The target was ribonuclease VapC from Bacteroidota: MDKKALILCDTNIIVDYFREDPTIRKELDHIGFDRLSISAVTEAELYQGMYKKETRATKELINKFSIIHIDKYISQRFTQLLFEYYGGRLLIGDAAIAATALDMDLQLYTRNTKDFKFIKGIRLYKPKTNKIPTGH

The starting binder was a nanobody, numbered sequentially along its chain: QVQLQESGGGLVQAGGSLRLSCAASGIILNIINMAWYRQTPGKQRERIAIITVEDYTNYVDSVKGRFTISRDDAKNTMYLQMNSLIPEDTAVYYCNLRLIIDGEVSSFWGRGTQVTVSS

The two are predicted to dock like this:
Amino acid sequence: MDKKALILCDTNIIVDYFREDPTIRKELDHIGFDRLSISAVTEAELYQGMYKKETRATKELINKFSIIHIDKYISQRFTQLLFEYYGGRLLIGDAAIAATALDMDLQLYTRNTKDFKFIKGIRLYKPKTNKIPTGH
Amino acid sequence: QVQLQESGGGLVQAGGSLRLSCAASGIILNIINMAWYRQTPGKQRERIAIITVEDYTNYVDSVKGRFTISRDDAKNTMYLQMNSLIPEDTAVYYCNLRLIIDGEVSSFWGRGTQVTVSS
């Protein structure tokens, strides 16, 4: 079988990449865009937060990632998460991203680990490039 | 065309075992994961086991310790070993394959195989 080990990025990772954060750019380049994915919710949040002049660049960035749509099963898990973690602990956008990671069994790349680490079964991606040896 | 075909279902007594197979055919590229779902009449289809390309596995609590998902990449086949079966395991079992097509994640489904566990 031809296989692809995907990593799901939260919205803030994509924002940091767009803003040319050197740590995030180095890490995503290390992973490779053929292994990177975002939720359709992340696409929506990026459009909601962009300036009009950024429209082309935002679309070009989004097209580098594999898009995961919210199907019936992701949607069901999403509502179950909000029921389980009620009281504002888990925001709707984060719940949709977490539901995608859980249903797809993907590692989630986020800099805001505190927003996700309490979710049972979540797997958080640990960045690699802060430990890349020099001299290659 | 990606096609999935389940086999190995049938009638079994409680406490017994079955092994389900899901054979994938066609042009299969960029596989992300494979999973088993089951459905009883009038209820939603439920994911019960998943295996990723990194061989990470996950199960719902009701089947943990009794069911084992595995795959044979050389045969393009996924398996579900079902032990210690109980009547509540009676359902149609579906295999699911997720892969990337044109930058989007797509799901493919088998037609399902009936498993019936008699008391």

All structures and binding outcomes here were computed, and none was checked by experiment.

The first trial put glutamate in place of Tyr56, a residue in the binder's CDR2 that rested against the target's Asp105 and Arg123. According to the prediction, the binder was no better or worse at holding the target. Glu56 formed a salt bridge with Arg123 but gave up the contact with Asp105, apparently an even trade. The starting design remained the parent sequence, the one on which new substitutions were made.

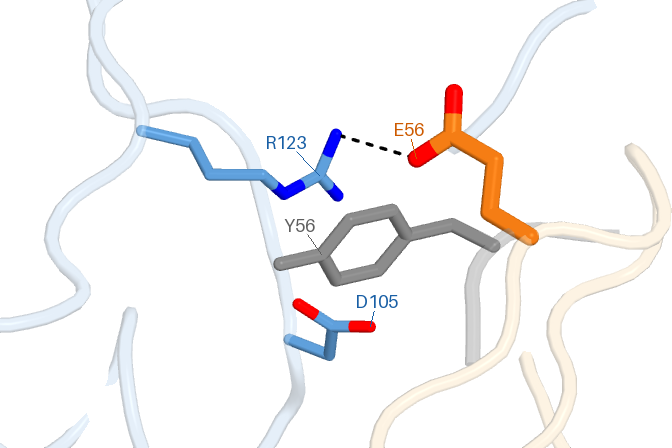
Glutamate in place of Tyr56 beside the target's Asp105 and Arg123, with the old side chain gray, the new one orange and target residues blue. Dashes in these pictures mark polar contacts in a single prediction; the text follows the consensus of the predictions, so the two can differ.

Next came lysine in place of Leu29, a CDR1 residue that only grazed the target's Asp2. The predicted affinity roughly equaled that of the parent sequence, which was retained. Despite its complementary charge, the lysine also made little contact with Asp2, which probably explained the indifference.

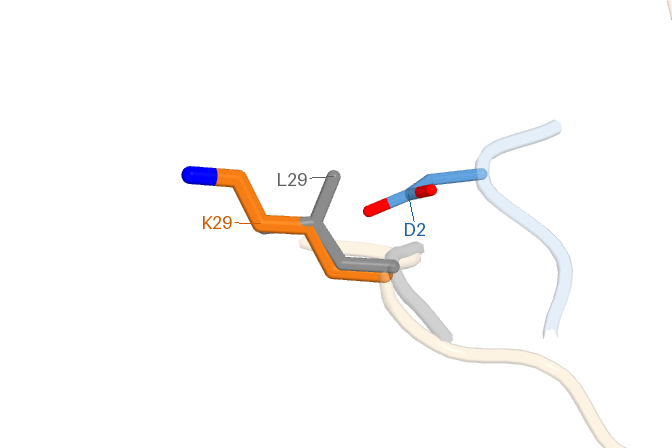
Lysine in place of Leu29, near the target's Asp2.

The third trial used tryptophan in place of Tyr56, the ring lying against the target's Asp105 and Arg123. With this substitution applied, modelled binding stayed about flat, and the tyrosine was kept. Trp56 leaned on Arg123 but no longer on Asp105, so a larger aromatic surface seemed to offer nothing extra.

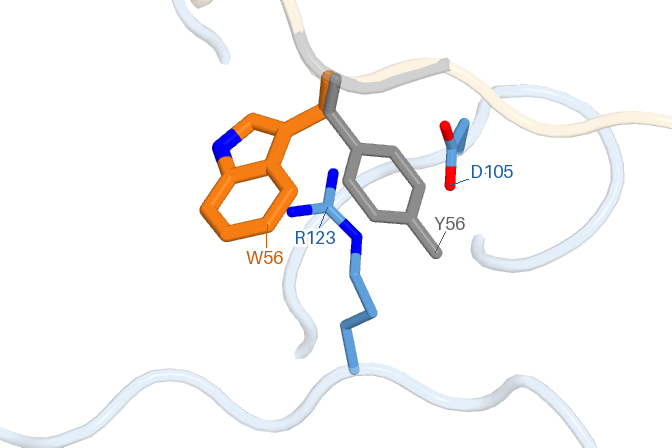
Tryptophan in place of Tyr56, with the target's Asp105 and Arg123.

Histidine in place of Tyr56 presented another ring to the same target pair, Asp105 and Arg123. Once it was in the sequence, predicted affinity was higher. His56 kept the packing against Arg123 and made a hydrogen bond to Asp105. Its small, flat ring carries nitrogens that can donate to a carboxylate, which likely let it satisfy both neighbors at once. This variant became the parent sequence.

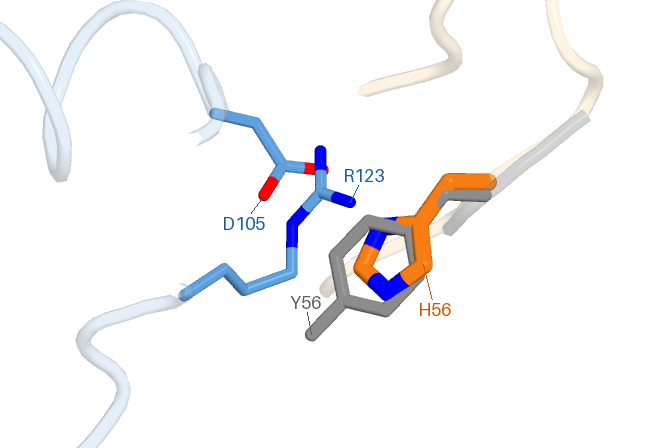
Histidine in place of Tyr56, with the target's Asp105 and Arg123.

The fifth trial combined valine in place of Ile31 in CDR1 with methionine in place of Gly103 in CDR3. Both old residues made backbone-to-backbone hydrogen bonds, Ile31 with the target's Asp2 and Lys4, and Gly103 with its Ile67. Introduced into the parent sequence, the pair produced a gain in predicted binding, and both were carried forward.

The backbone bonds survived, while Val31 now touched the target's Met1 and the new methionine lay against its Lys64 and Phe65. The binder's Asp73 also gained packing and a backbone hydrogen bond with Met1. Adding contact around intact backbone pairing plausibly helped, although neither substitution could be credited alone.

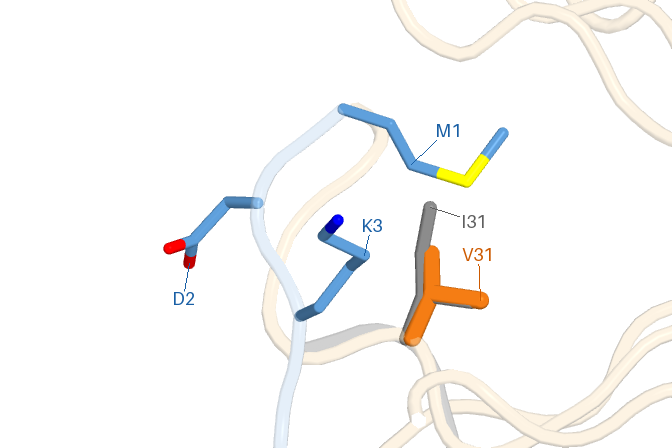
Valine in place of Ile31, beside the target's Met1, Asp2 and Lys3.

Two CDR3 substitutions followed: tyrosine in place of Glu104 and alanine in place of Val105. The glutamate had hydrogen-bonded to the target's His69, while the valine paired with the backbone of the target's Ile67 and nestled against its Ile68 and Met104. The prediction made this binder worse at holding the target, and it was set aside.

Tyr104 lay against Ile67 and His69 without the hydrogen bond. Ala105 kept the backbone pairing but fell short of the target's Met104, and the binder's Met103 shifted away from Lys64 and Phe65. Any of these losses could have contributed.

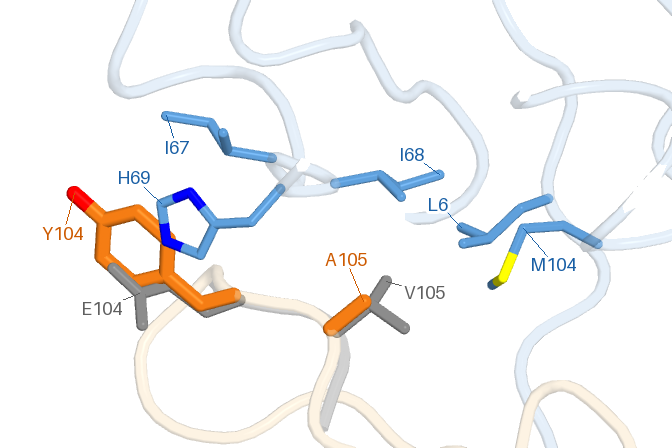
Alanine in place of Val105 and tyrosine in place of Glu104, with the target's Leu6, Ile67, Ile68, His69 and Met104.

The seventh trial put tyrosine back in place of His56, which bonded to the target's Asp105 and rested on Arg123. The computed affinity trailed that of the parent sequence, so histidine stayed. Tyrosine touched both target residues but lacked the hydrogen bond, supporting the idea that this bond was part of histidine's advantage.

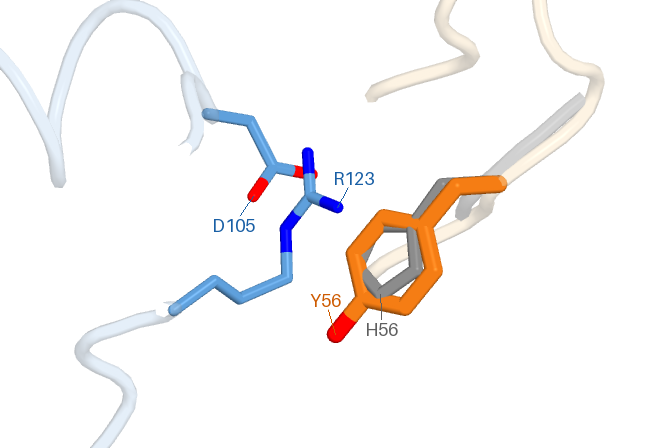
Tyrosine in place of His56, with the target's Asp105 and Arg123.

Asparagine in place of Ile50 altered another CDR2 residue that sat against the target's Asp105. With this substitution, predicted binding went down, and isoleucine was retained. Asn50 kept the contact and added a hydrogen bond to Asp105, but the binder's Asn33 lost its bond to the backbone of the target's Met104. A polar group must shed water to enter an interface, and the new bond may not have repaid both that cost and the disturbance nearby.

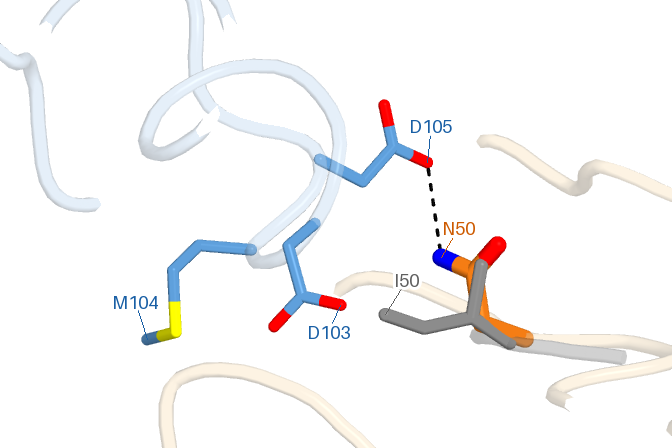
Asparagine in place of Ile50, near the target's Asp103, Met104 and Asp105.

The ninth trial put aspartate in place of Asn33, the CDR1 residue that hydrogen-bonded to the backbone of the target's Met104. With aspartate in the sequence, expected affinity was far lower, and the change was dropped. Asp33 scarcely reached Met104, and the binder's Ile50 lost contact with the target's Asp105. Asparagine's amide can donate a hydrogen bond, whereas a charged aspartate cannot. The substitution probably removed a needed donor while bringing negative charge toward an already acidic stretch.

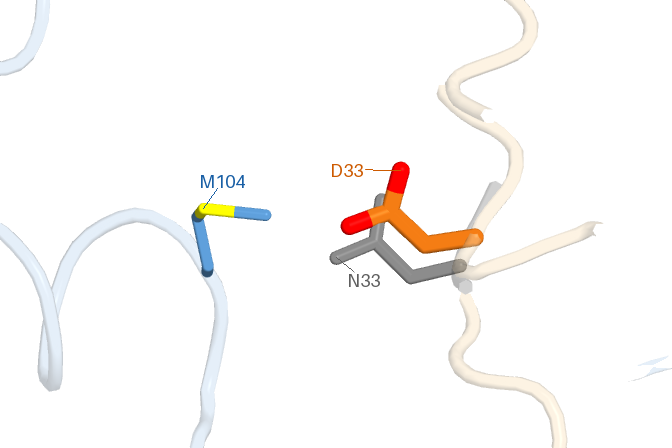
Aspartate in place of Asn33, beside the target's Met104.

Valine in place of Ile28 was then paired with aspartate in place of His56. Ile28 only brushed the target's Met1 and Asp2, whereas His56 engaged its Asp105 and Arg123. In the parent sequence, these substitutions produced a loss in modelled binding, and neither was kept. Val28 remained peripheral, while Asp56 formed a salt bridge with Arg123 and had no bond to Asp105. Position 56 seemed the likelier cause, though the trial did not separate the two.

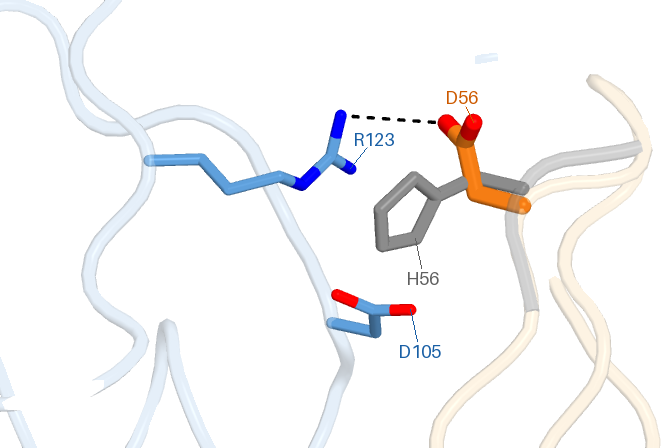
Aspartate in place of His56, with the target's Asp105 and Arg123.

The eleventh trial introduced tyrosine in place of Leu29 and leucine in place of Glu54. By this point Leu29 rested on the target's Asp2, and Glu54 on its Ala5. According to the prediction, the resulting binder was far worse at holding the target, so the parent sequence stood. Both new residues kept the same partners. Elsewhere, the binder's Met34 lost contact with the target's Met1, and its Asp73 lost a backbone bond to Met1 and packing against Lys3. Those shifts did not clearly explain so large a drop.

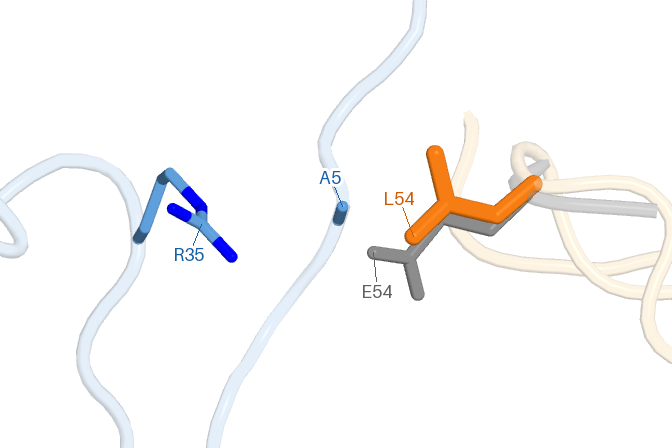
Leucine in place of Glu54, with the target's Ala5 and Arg35.

Asparagine in place of His56 offered a different polar group to histidine's partners on the target, Asp105 and Arg123. Its predicted affinity fell behind that of the parent sequence, and it was not adopted. Asn56 hardly touched either residue, although the binder's Asn58 picked up a hydrogen bond to Asp105. The smaller amide probably lacked the ring's reach and packing surface.

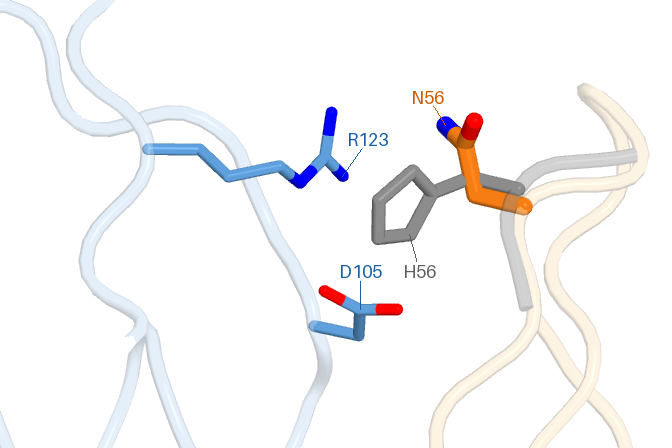
Asparagine in place of His56, with the target's Asp105 and Arg123.

The thirteenth trial put valine in place of Ile32, a CDR1 residue tucked against the target's Leu6 and Met104. When it was applied, computed binding stayed about level, and the parent sequence was unchanged. Val32 still met Leu6 but no longer reached Met104. This hydrophobic patch apparently tolerated a slightly shorter side chain of the same branched, nonpolar kind.

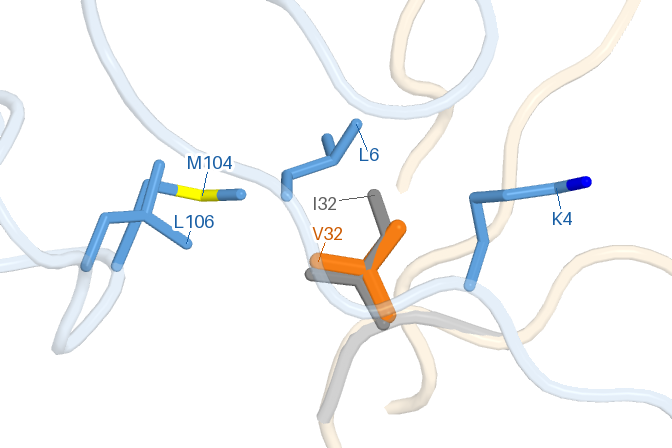
Valine in place of Ile32, among the target's Lys4, Leu6, Met104 and Leu106.

Next came tyrosine in place of Ile50 together with aspartate in place of His56. Both old residues contacted the target's Asp105, and the histidine also lay on Arg123. Once both substitutions were in, predicted affinity was much lower, and both were discarded.

Tyr50 hydrogen-bonded to Asp105, and Asp56 made a salt bridge with Arg123 but also sat close to the negative charge of Asp105. Repulsion there, perhaps with the extra bulk at position 50, may have outweighed the gains, even though further salt bridges appeared elsewhere.

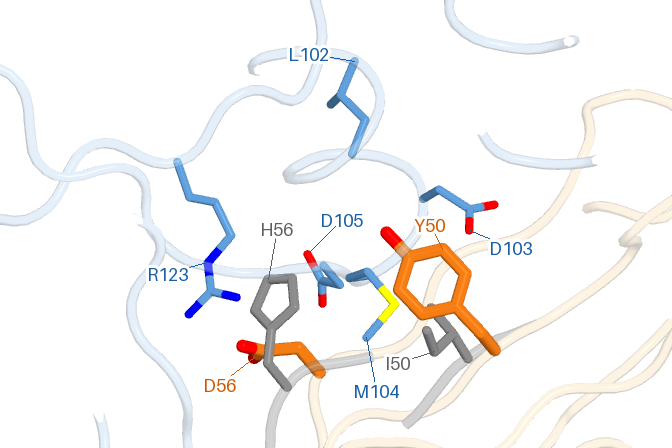
Tyrosine in place of Ile50 and aspartate in place of His56, with the target's Leu102, Asp103, Met104, Asp105 and Arg123.

The fifteenth trial used histidine in place of Ile32, the neighbor of the target's Leu6 and Met104. Introduced into the parent sequence, it produced a large loss in predicted binding and was rejected. The binder could not be placed reliably on the target, leaving no new contacts to interpret. Since valine had been tolerated, a wider, polar ring was probably a poor match for this greasy patch.

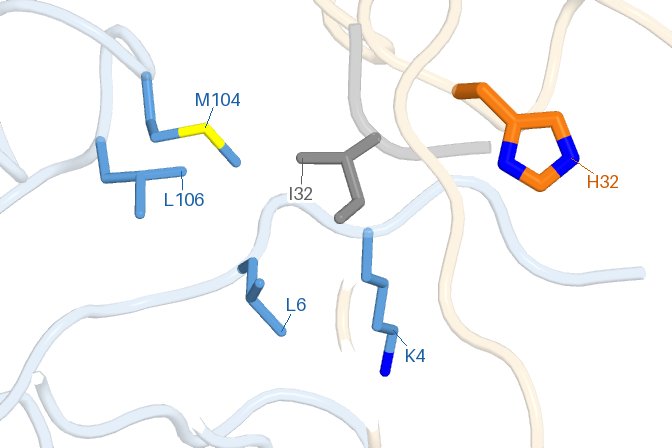
Histidine in place of Ile32, among the target's Lys4, Leu6, Met104 and Leu106.

Alanine in place of Val53 shortened a CDR2 side chain that touched the target's Lys3 and Ala5. The prediction made this binder better at holding the target, and it became the parent sequence. Ala53 sat against Lys4 and Ala5. In the binder's framework, Arg71 gained contact with the target's Met1 and Lys3, and Asn76 hydrogen-bonded to the Met1 backbone. The smaller residue may have given the target's N-terminus room to settle against the nanobody.

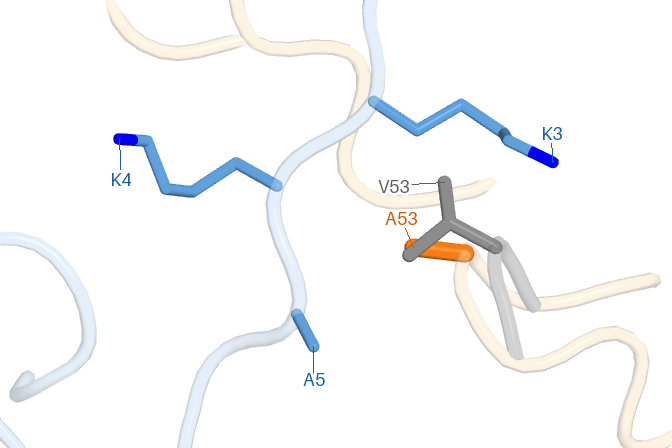
Alanine in place of Val53, beside the target's Lys3, Lys4 and Ala5.

The seventeenth trial combined leucine in place of Val31 with tyrosine in place of Arg98. Val31 touched the target's Met1 and paired with the backbone of Asp2 and Lys4. Arg98, in CDR3, formed a salt bridge with the target's Asp103 and lay against its Met104. The expected affinity trailed far behind that of the parent sequence, which was kept. No trustworthy bound arrangement emerged. Tyrosine could not replace the salt bridge, and leucine might have crowded the N-terminus, but their effects could not be separated.

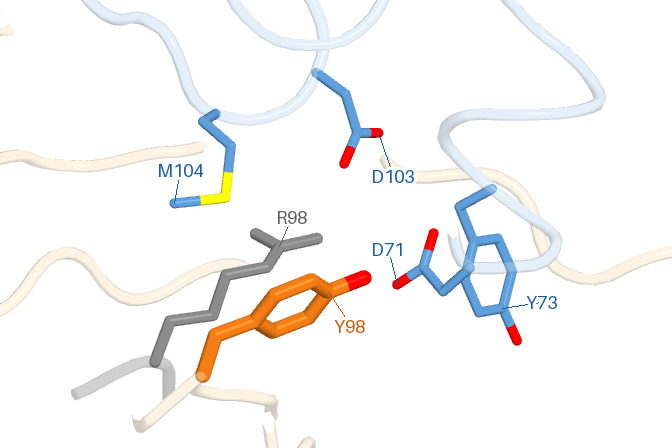
Tyrosine in place of Arg98, overlaid on the earlier design's pose, with the target's Asp71, Tyr73, Asp103 and Met104.

Glycine in place of Val105 changed the CDR3 residue that paired with the backbone of the target's Ile67 and packed against its Ile68 and Met104. With this substitution, predicted binding went down sharply, and valine stayed. The modelled complex was too uncertain to show contacts. Glycine has no side chain to bury and makes a backbone more flexible, so it probably weakened both the packing and the pairing.

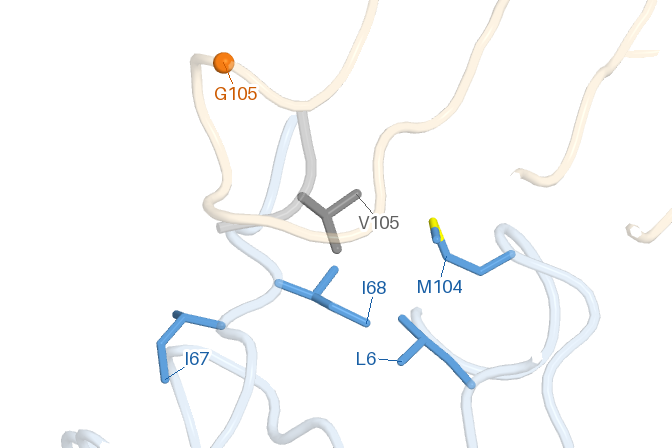
Glycine in place of Val105, overlaid on the earlier design's pose, with the target's Leu6, Ile67, Ile68 and Met104.

The best design overall came from the sixteenth trial. It carried valine in place of Ile31, alanine in place of Val53, histidine in place of Tyr56 and methionine in place of Gly103. Its interface was modelled with confidence, and its predicted binding was far better than the starting nanobody's.

Its sequence was: QVQLQESGGGLVQAGGSLRLSCAASGIILNVINMAWYRQTPGKQRERIAIITAEDHTNYVDSVKGRFTISRDDAKNTMYLQMNSLIPEDTAVYYCNLRLIIDMEVSSFWGRGTQVTVSS

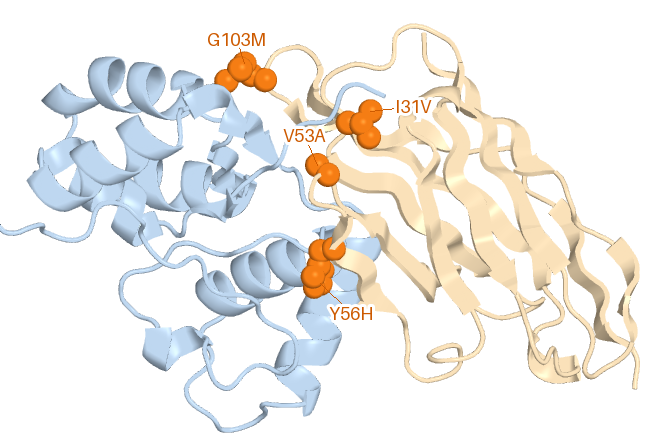
The whole final complex, with the target pale blue, the binder pale orange and the side chains that differ from the start as orange spheres.

The predictions favored a binder that paired with the target's backbone in two places: binder positions 30 and 31 along the N-terminus, and 103 and 105 at Ile67. Valine at 31 and methionine at 103 were favored as a pair, and a small alanine at 53 suited the space beside the N-terminus. The target's hydrophobic Leu6, Ile68 and Met104 called for branched, nonpolar partners, with isoleucine or valine at binder position 32 and valine at 105.

Around the target's acidic Asp103 and Asp105, the predictions favored a neutral hydrogen-bond donor, asparagine, at binder position 33, isoleucine at 50, and histidine at 56, where it could bond to Asp105 while resting on Arg123. The binder's Arg98 and its salt bridge also looked worth keeping, though that residue was never changed alone. The substitutions to avoid were a polar ring at 32, negative charge at 33, asparagine at 50 or 56, and glycine at 105, with aspartate at 56 also suspect. A new hydrogen bond or salt bridge did not by itself raise predicted affinity, and the favored changes added contact while leaving the backbone pairing and the hydrophobic patch intact.